# Design review: a minibinder against a Solanum RNase H type-1 domain-containing protein

The binder covered an exposed strand of the target, the loop leading into it, and a neighbouring helix bearing aromatic side chains. The target was an RNase H type-1 domain-containing protein from Solanum, possibly just one domain of it.

Target sequence: MCKEIRSLCKLLEKCIHDSKVTAVRWIKPPEKWVKLNTDGSALSNPGNIRAGGVLRNHKGELLFAFSVPLGEGTNNQAEVEATLFGLTWCDQLNYNKVILEVDSQLLVDWFLNNKTTLWSNSSQMQRLQQLSSNFPQLKCTYTL

Starting binder, 63 residues: MPPRERTFTVRIEPSRNADGEPIRRVVIESDDVFVLVYLPDLDEARDFVRRFLAPFGGVKVVQ

Modelled complex:
Amino acid sequence: MCKEIRSLCKLLEKCIHDSKVTAVRWIKPPEKWVKLNTDGSALSNPGNIRAGGVLRNHKGELLFAFSVPLGEGTNNQAEVEATLFGLTWCDQLNYNKVILEVDSQLLVDWFLNNKTTLWSNSSQMQRLQQLSSNFPQLKCTYTL
Amino acid sequence: MPPRERTFTVRIEPSRNADGEPIRRVVIESDDVFVLVYLPDLDEARDFVRRFLAPFGGVKVVQ
């Protein structure tokens, strides 16, 4: 297990309550919304990918955090799988008003273009479209 | 998730939200998995553990 990610999750809980202005500002979601930040990456072997993410409420409180292996894939596939994992658990935990904030221009463009980009027909993106339909209040934003 | 034996540590611990209300913190860990979730009570915490671990074939849980 990556102990740095576990430690980071605990520190993020504290830092959100104590945050100052930084070069990159995390913005709290509106009341009754939650914000899901996800990241997918290839960490240990060309092709081995992982998902990470945190879910926070309108007060900045940590609700859910994860770091899990995803098998093998590309960086773009990892970003989508991390989103699928995070949104799956938002759905299972009954969070119905979700802001998804990702570091993937492809995902942001897909959401902004009403899910009609060139790669929209892949099975992975079809799974994301199906899952997204469970959230009548789902927004996607880009993080720097 | 690969179908191989994994050992998970599961902790369900008392905690409080920002309003001071009691909640439960669930931590599930293995050598390559980390999950932390806050849930309103023990019943929901136990249900989360069951649902989270269900897809992992060949799982050995140590609590």

In the starting model, the binder's third strand formed backbone hydrogen bonds with target Leu63, Ala65 and Ser67, while its helix lay against target Phe64, Phe85 and Trp89. All structures and binding outcomes here were computed, and none was measured. Each candidate was made from the baseline, the best design so far, and compared with it.

## The helix face and outlying positions

The first candidate changed binder phenylalanine 52 to tryptophan, at a helix position resting against target Phe85 and Trp89. Taken alone, the edit was predicted to disfavor binding strongly and was dropped. Tryptophan met the same partners, so the contacts did not explain the loss, though its larger ring may have fitted poorly.

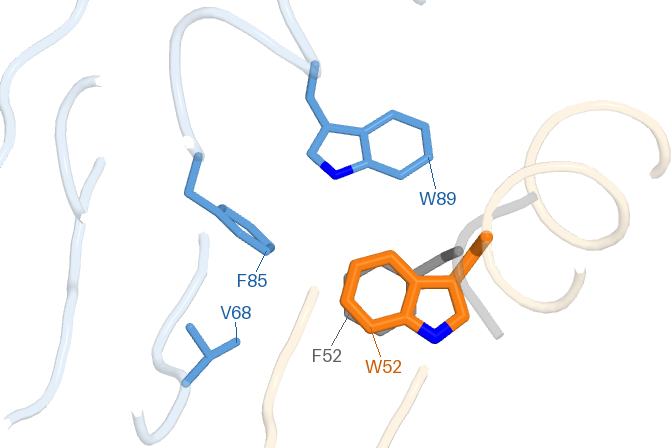
Binder phenylalanine 52 (gray) to tryptophan (orange), with target Val68, Phe85 and Trp89 in blue. Here and below, any dashes link polar atoms that lie close in one sampled model; only those that persist from model to model count as bonds in the text.

Methionine 1 to proline altered the binder's first residue, which grazed target Phe85. The computed verdict was an equivalent binder, and the baseline stood. Proline made no lasting contact, suggesting that the original touch mattered little.

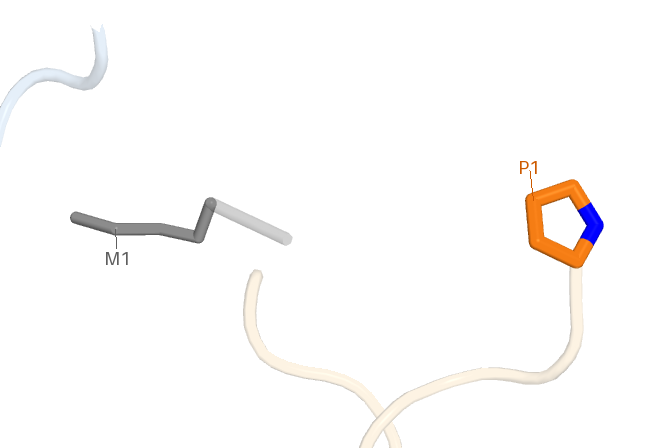
Binder methionine 1 to proline, the old binder overlaid on the new pose, with no target residue close enough to draw.

Asparagine 17 to tyrosine, in the binder's first strand, came with serine 30 to tyrosine in a loop. The old residues brushed target Glu61 and Met1, respectively. Introduced together, the edits greatly impaired predicted binding and were discarded. Tyr17 lay against target Glu61 and hydrogen-bonded to the backbone of target Leu62, while Tyr30 found no stable partner. The pose shifted: binder Ala18 lost its hold on target Glu61, and binder Asp19 approached that same acidic residue. Charge repulsion may have contributed, but neither edit could be singled out.

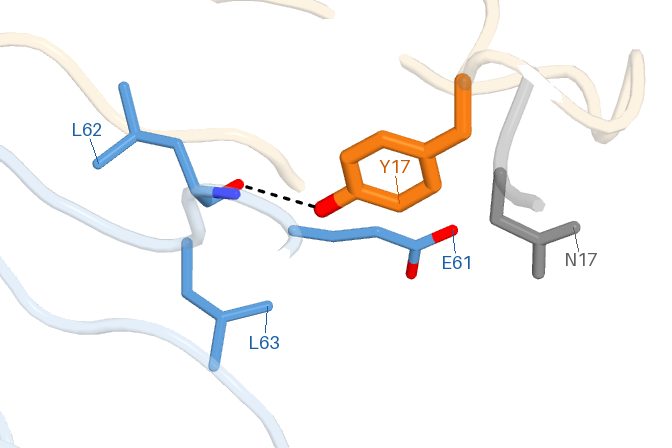
Binder asparagine 17 to tyrosine, with target Glu61, Leu62 and Leu63.

Arginine 51 to phenylalanine replaced a binder helix residue that leaned on target Trp89 and hydrogen-bonded to target Gln92. For this candidate, modelled association was heavily disfavored relative to the baseline. Phenylalanine held no consistent contact, and binder Phe52 came away from target Phe85. The ring probably could not replace arginine's flexible reach and hydrogen-bond donors.

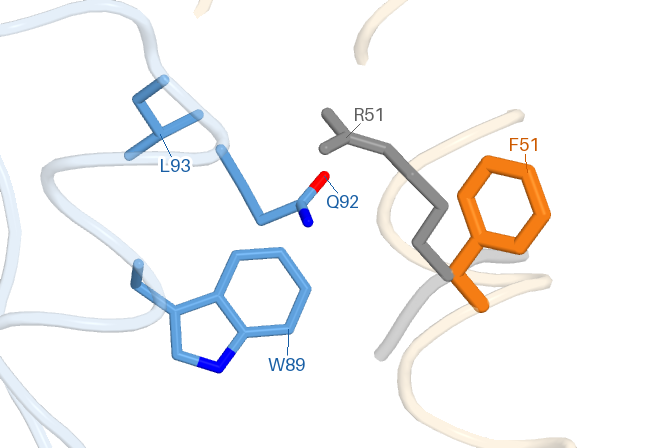
Binder arginine 51 to phenylalanine, with target Trp89, Gln92 and Leu93.

## The pairing strand and the adjacent helix

Leucine 36 to phenylalanine and valine 37 to tyrosine were combined in the binder's third strand. Leu36 had touched target Leu62 and paired with the backbone of target Ala65, while Val37 sat against target Phe64. The variant behaved in the predictions as a severely compromised binder and was dropped. It could not be placed reliably on the target. Crowding by either ring, or both, was a plausible cause.

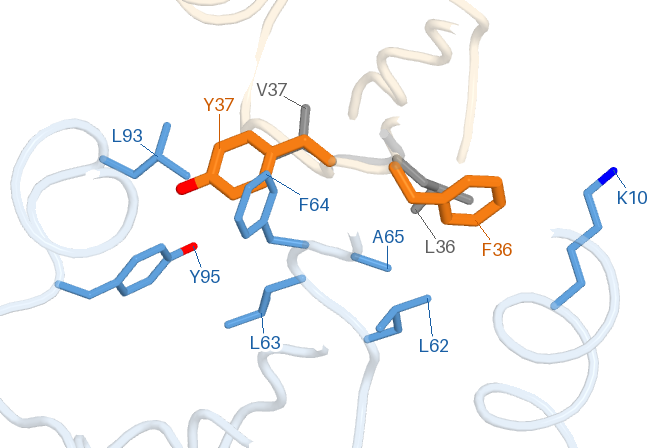
Binder leucine 36 to phenylalanine and valine 37 to tyrosine, overlaid on the earlier pose, with target residues including Leu62, Phe64 and Ala65.

Leucine 36 to isoleucine revisited the binder position beside target Leu62 and Ala65. Given this edit, the binder was expected to bind better, and it became the baseline. Ile36 kept the backbone bond but gave up the Leu62 contact, while binder Val35 gained one with target Phe66. Isoleucine branches close to the backbone and favors strand geometry, which may have steadied the pairing without adding bulk.

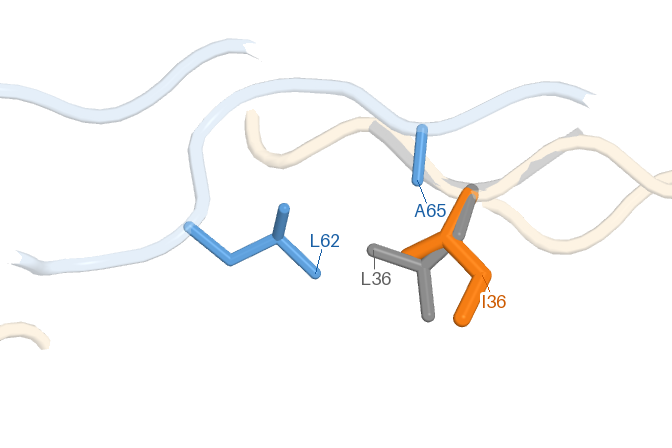
Binder leucine 36 to isoleucine, with target Leu62 and Ala65.

Arginine 46 to glutamate reversed a charge on the binder helix, at a site with no regular target partner. By itself, the edit appeared neutral for predicted binding and was not kept. Glutamate also stayed clear of the target, probably too distant for its charge to matter.

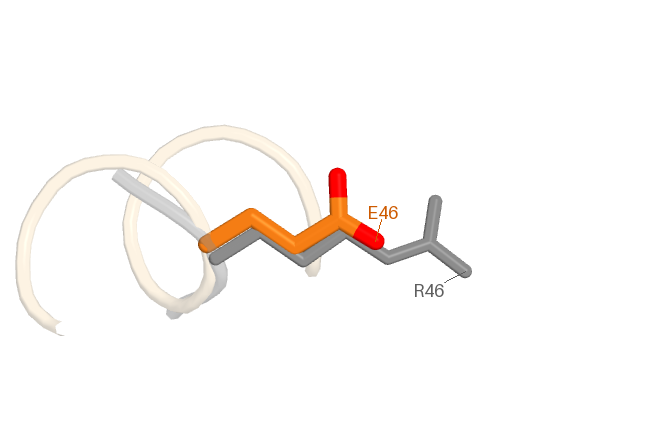
Binder arginine 46 to glutamate, with no target residue close enough to draw.

Tyrosine 38 to isoleucine changed a binder strand residue that covered target Leu62 and Leu63 and paired with the latter's backbone. The predicted verdict was a comparable binder, so tyrosine stayed. Ile38 retained both interactions with Leu63, and binder Ile36 took over the Leu62 contact, perhaps compensating for the missing ring.

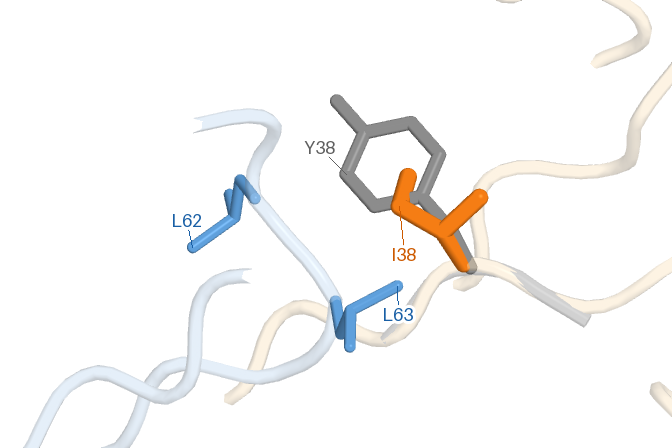
Binder tyrosine 38 to isoleucine, with target Leu62 and Leu63.

Valine 37 to alanine trimmed the binder side chain lying against target Phe64. Once introduced, it had little effect on computed binding and was not adopted. Alanine only skimmed target Leu63 and Phe64, while binder Val33 settled against target Pro69. Valine's contact therefore seemed dispensable.

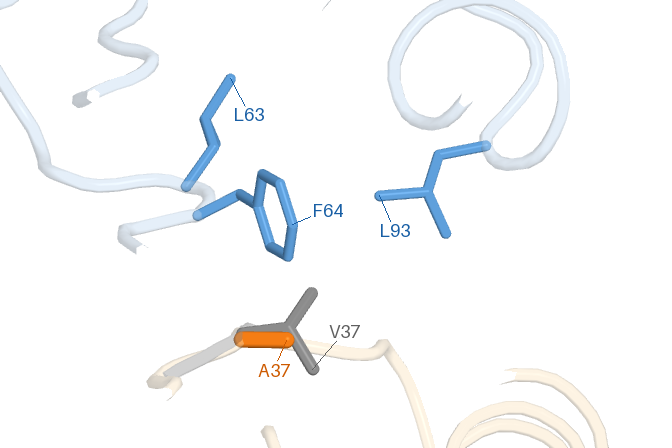
Binder valine 37 to alanine, with target Leu63, Phe64 and Leu93.

Isoleucine 36 to tryptophan came with arginine 51 to methionine. Binder Ile36 had paired with target Ala65, and binder Arg51 had engaged target Trp89 and Gln92. With both edits, predicted association fell far below the baseline's, and no dependable pose emerged. Excess bulk on the strand and lost hydrogen bonds on the helix both fitted earlier results, but could not be separated.

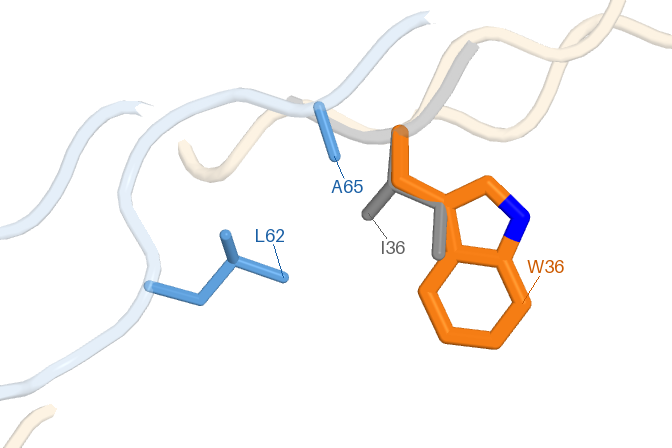
Binder isoleucine 36 to tryptophan, overlaid on the earlier pose, with target Leu62 and Ala65.

Proline 55 to glutamine altered a binder helix residue with no sustained target contact. With this edit, the binder was predicted to bind better, and it became the baseline. Gln55 lay against target Trp89, probably extending the helix's contact surface. Replacing proline, which lacks a backbone hydrogen-bond donor, may also have helped the helix.

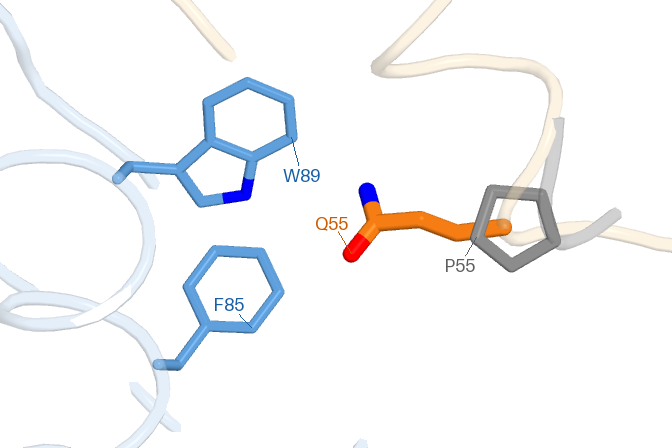
Binder proline 55 to glutamine, the old binder overlaid on the new pose, with target Phe85 and Trp89.

Leucine 39 to phenylalanine enlarged a binder strand residue that just reached target Leu93. On its own, the edit appeared to disfavor modelled binding sharply and was dropped. The ring made fuller contact with Leu93 and binder Phe34 reached target Ile5, but binder Arg51 no longer leaned on target Trp89. The extra bulk may have disturbed the seating of the helix.

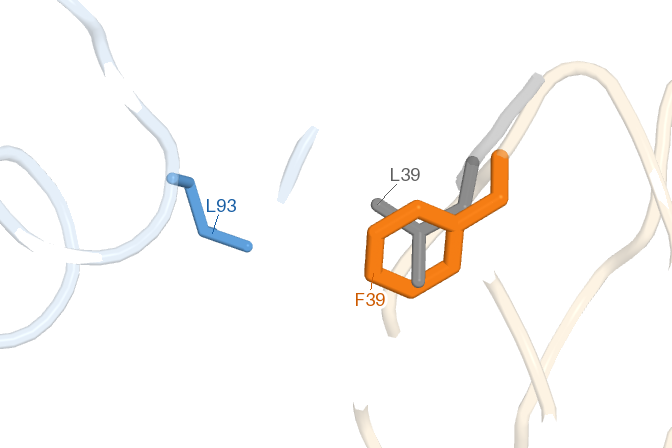
Binder leucine 39 to phenylalanine, with target Leu93.

## The flanking loops and the hydrophobic centre

Aspartate 32 to glutamate lengthened a binder loop residue that touched target Pro69 and made a backbone hydrogen bond to target Arg50. The computed verdict was an impaired binder, so aspartate stayed. Glutamate kept both interactions, leaving the decline unexplained by the contacts.

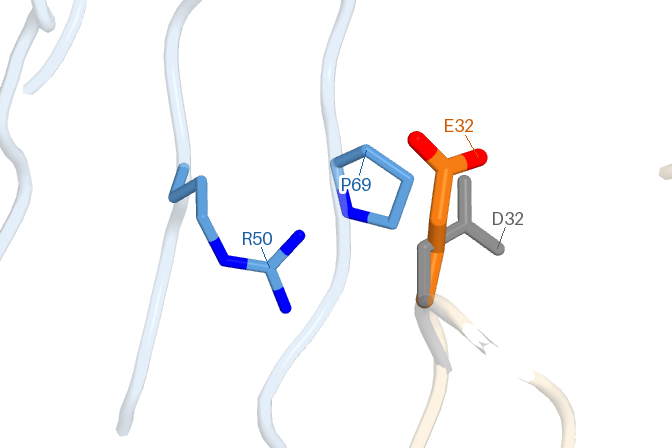
Binder aspartate 32 to glutamate, with target Arg50 and Pro69.

Valine 35 to alanine was paired with glutamine 63 to asparagine. Binder Val35 had rested on target Phe64 and Phe66, whereas the binder's terminal Gln63 had no stable partner. The variant behaved as an improved binder in the predictions, and both edits entered the baseline. Ala35 lightly touched target Phe64, Ala65 and Phe66, Asn63 remained free, and binder Gln55 gained a hydrogen bond to target Trp89. A smaller strand residue may have let the helix settle better, although neither edit was tested alone.

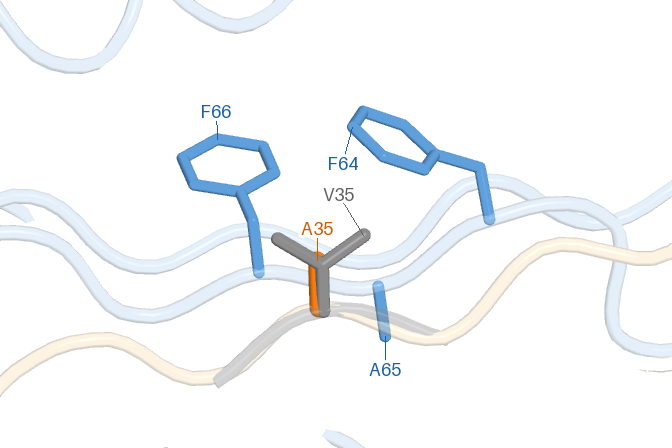
Binder valine 35 to alanine, with target Phe64, Ala65 and Phe66.

Valine 33 to asparagine changed a binder loop residue sitting against target Pro69. Introducing it greatly impaired predicted binding, and valine stayed. Asparagine still met Pro69, and binder Phe34 gained contacts with target Ala65, Phe66 and Ser67, so no lost contact explained the result. Partly burying a polar amide may have been costly.

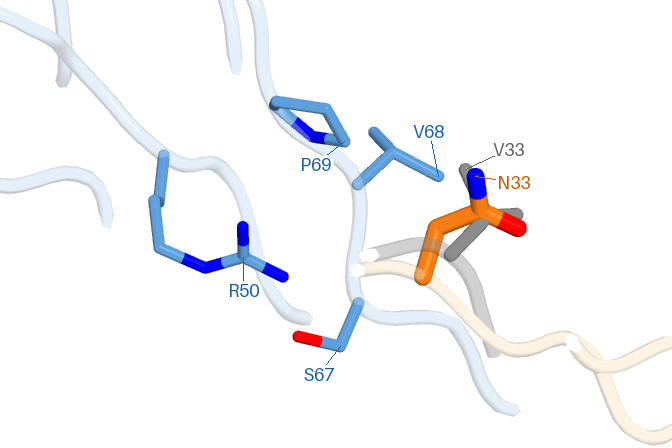
Binder valine 33 to asparagine, with target Arg50, Ser67, Val68 and Pro69.

Phenylalanine 48 to tyrosine added a hydroxyl to a binder helix ring nestled against target Phe64 and Trp89. For this candidate, computed association was disfavored relative to the baseline. Tyrosine kept Trp89 but lost Phe64, suggesting that the hydroxyl was poorly accommodated in this nonpolar site.

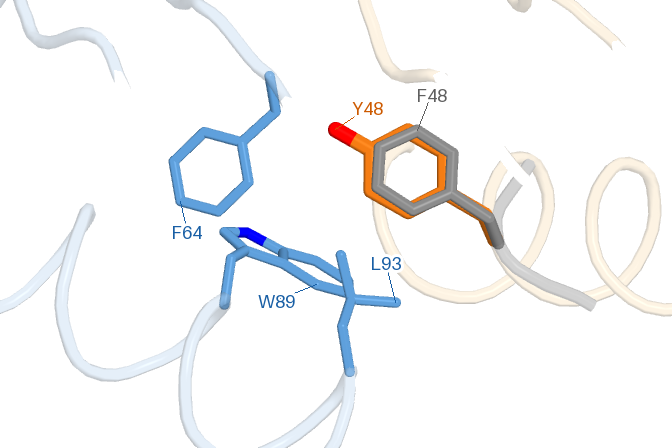
Binder phenylalanine 48 to tyrosine, with target Phe64, Trp89 and Leu93.

Alanine 18 to isoleucine came with tyrosine 38 to leucine. Binder Ala18, in a loop, had touched target Glu61 and made a backbone hydrogen bond to it, while binder Tyr38 had covered target Leu62 and Leu63. The variant was predicted to behave much like the baseline and was not kept. Ile18 added contact with target Lys59. Leu38 kept the backbone bond to target Leu63 but lay against Glu61 instead of the leucines. Either both sites were tolerant or the effects cancelled.

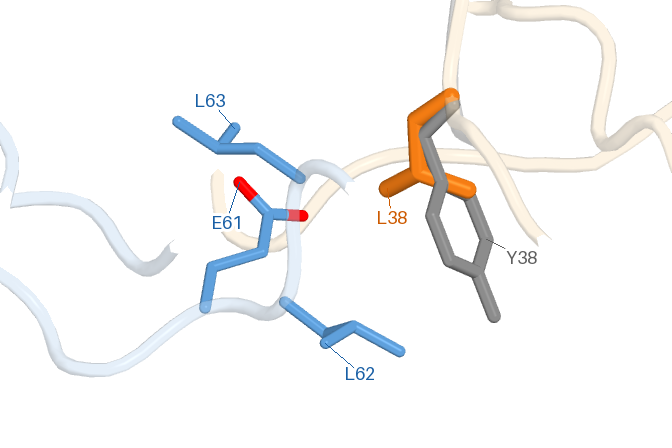
Binder tyrosine 38 to leucine, with target Glu61, Leu62 and Leu63.

## The whole interface

The best design carried leucine 36 to isoleucine, proline 55 to glutamine, valine 35 to alanine and glutamine 63 to asparagine. It was predicted to bind far better than the start, with a confidently modelled interface.

Final binder: MPPRERTFTVRIEPSRNADGEPIRRVVIESDDVFAIVYLPDLDEARDFVRRFLAQFGGVKVVN

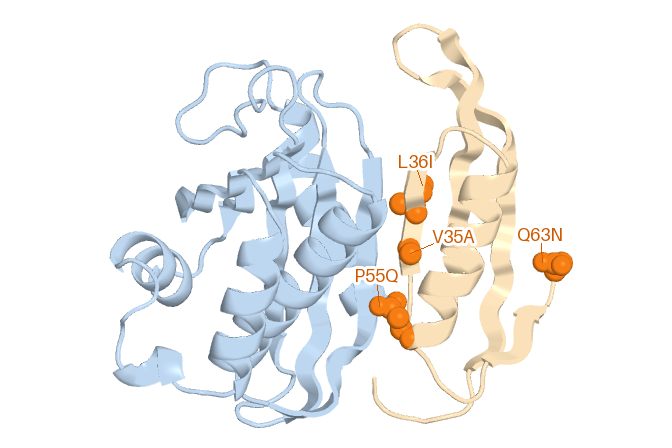
The final complex, with the target pale blue, the binder pale orange and side chains that differ from the start as orange spheres.

The predictions favored a binder strand pairing through positions 34, 36 and 38 with target Ser67, Ala65 and Leu63. Isoleucine suited 36, alanine at 35 belonged to a favorable pair, and 37 and 38 tolerated smaller hydrophobic residues. On the binder helix, they favored phenylalanines at 48 and 52 against target Phe64, Phe85 and Trp89, with Arg51 hydrogen-bonding to target Gln92 and Gln55 to target Trp89. In the binder loops, Asp32 and nonpolar Val33 were preferred beside target Pro69, while Ala18 held target Glu61 and Asp19 kept its salt bridge to target Lys59.

The predictions argued against larger aromatic residues at binder positions 39 and 52, added polarity at 33 or 48, a longer acid at 32, and replacing Arg51 with a nonpolar residue. Aromatics at 17, 30, 36 and 37 also looked unfavorable, though that evidence came only from combined edits.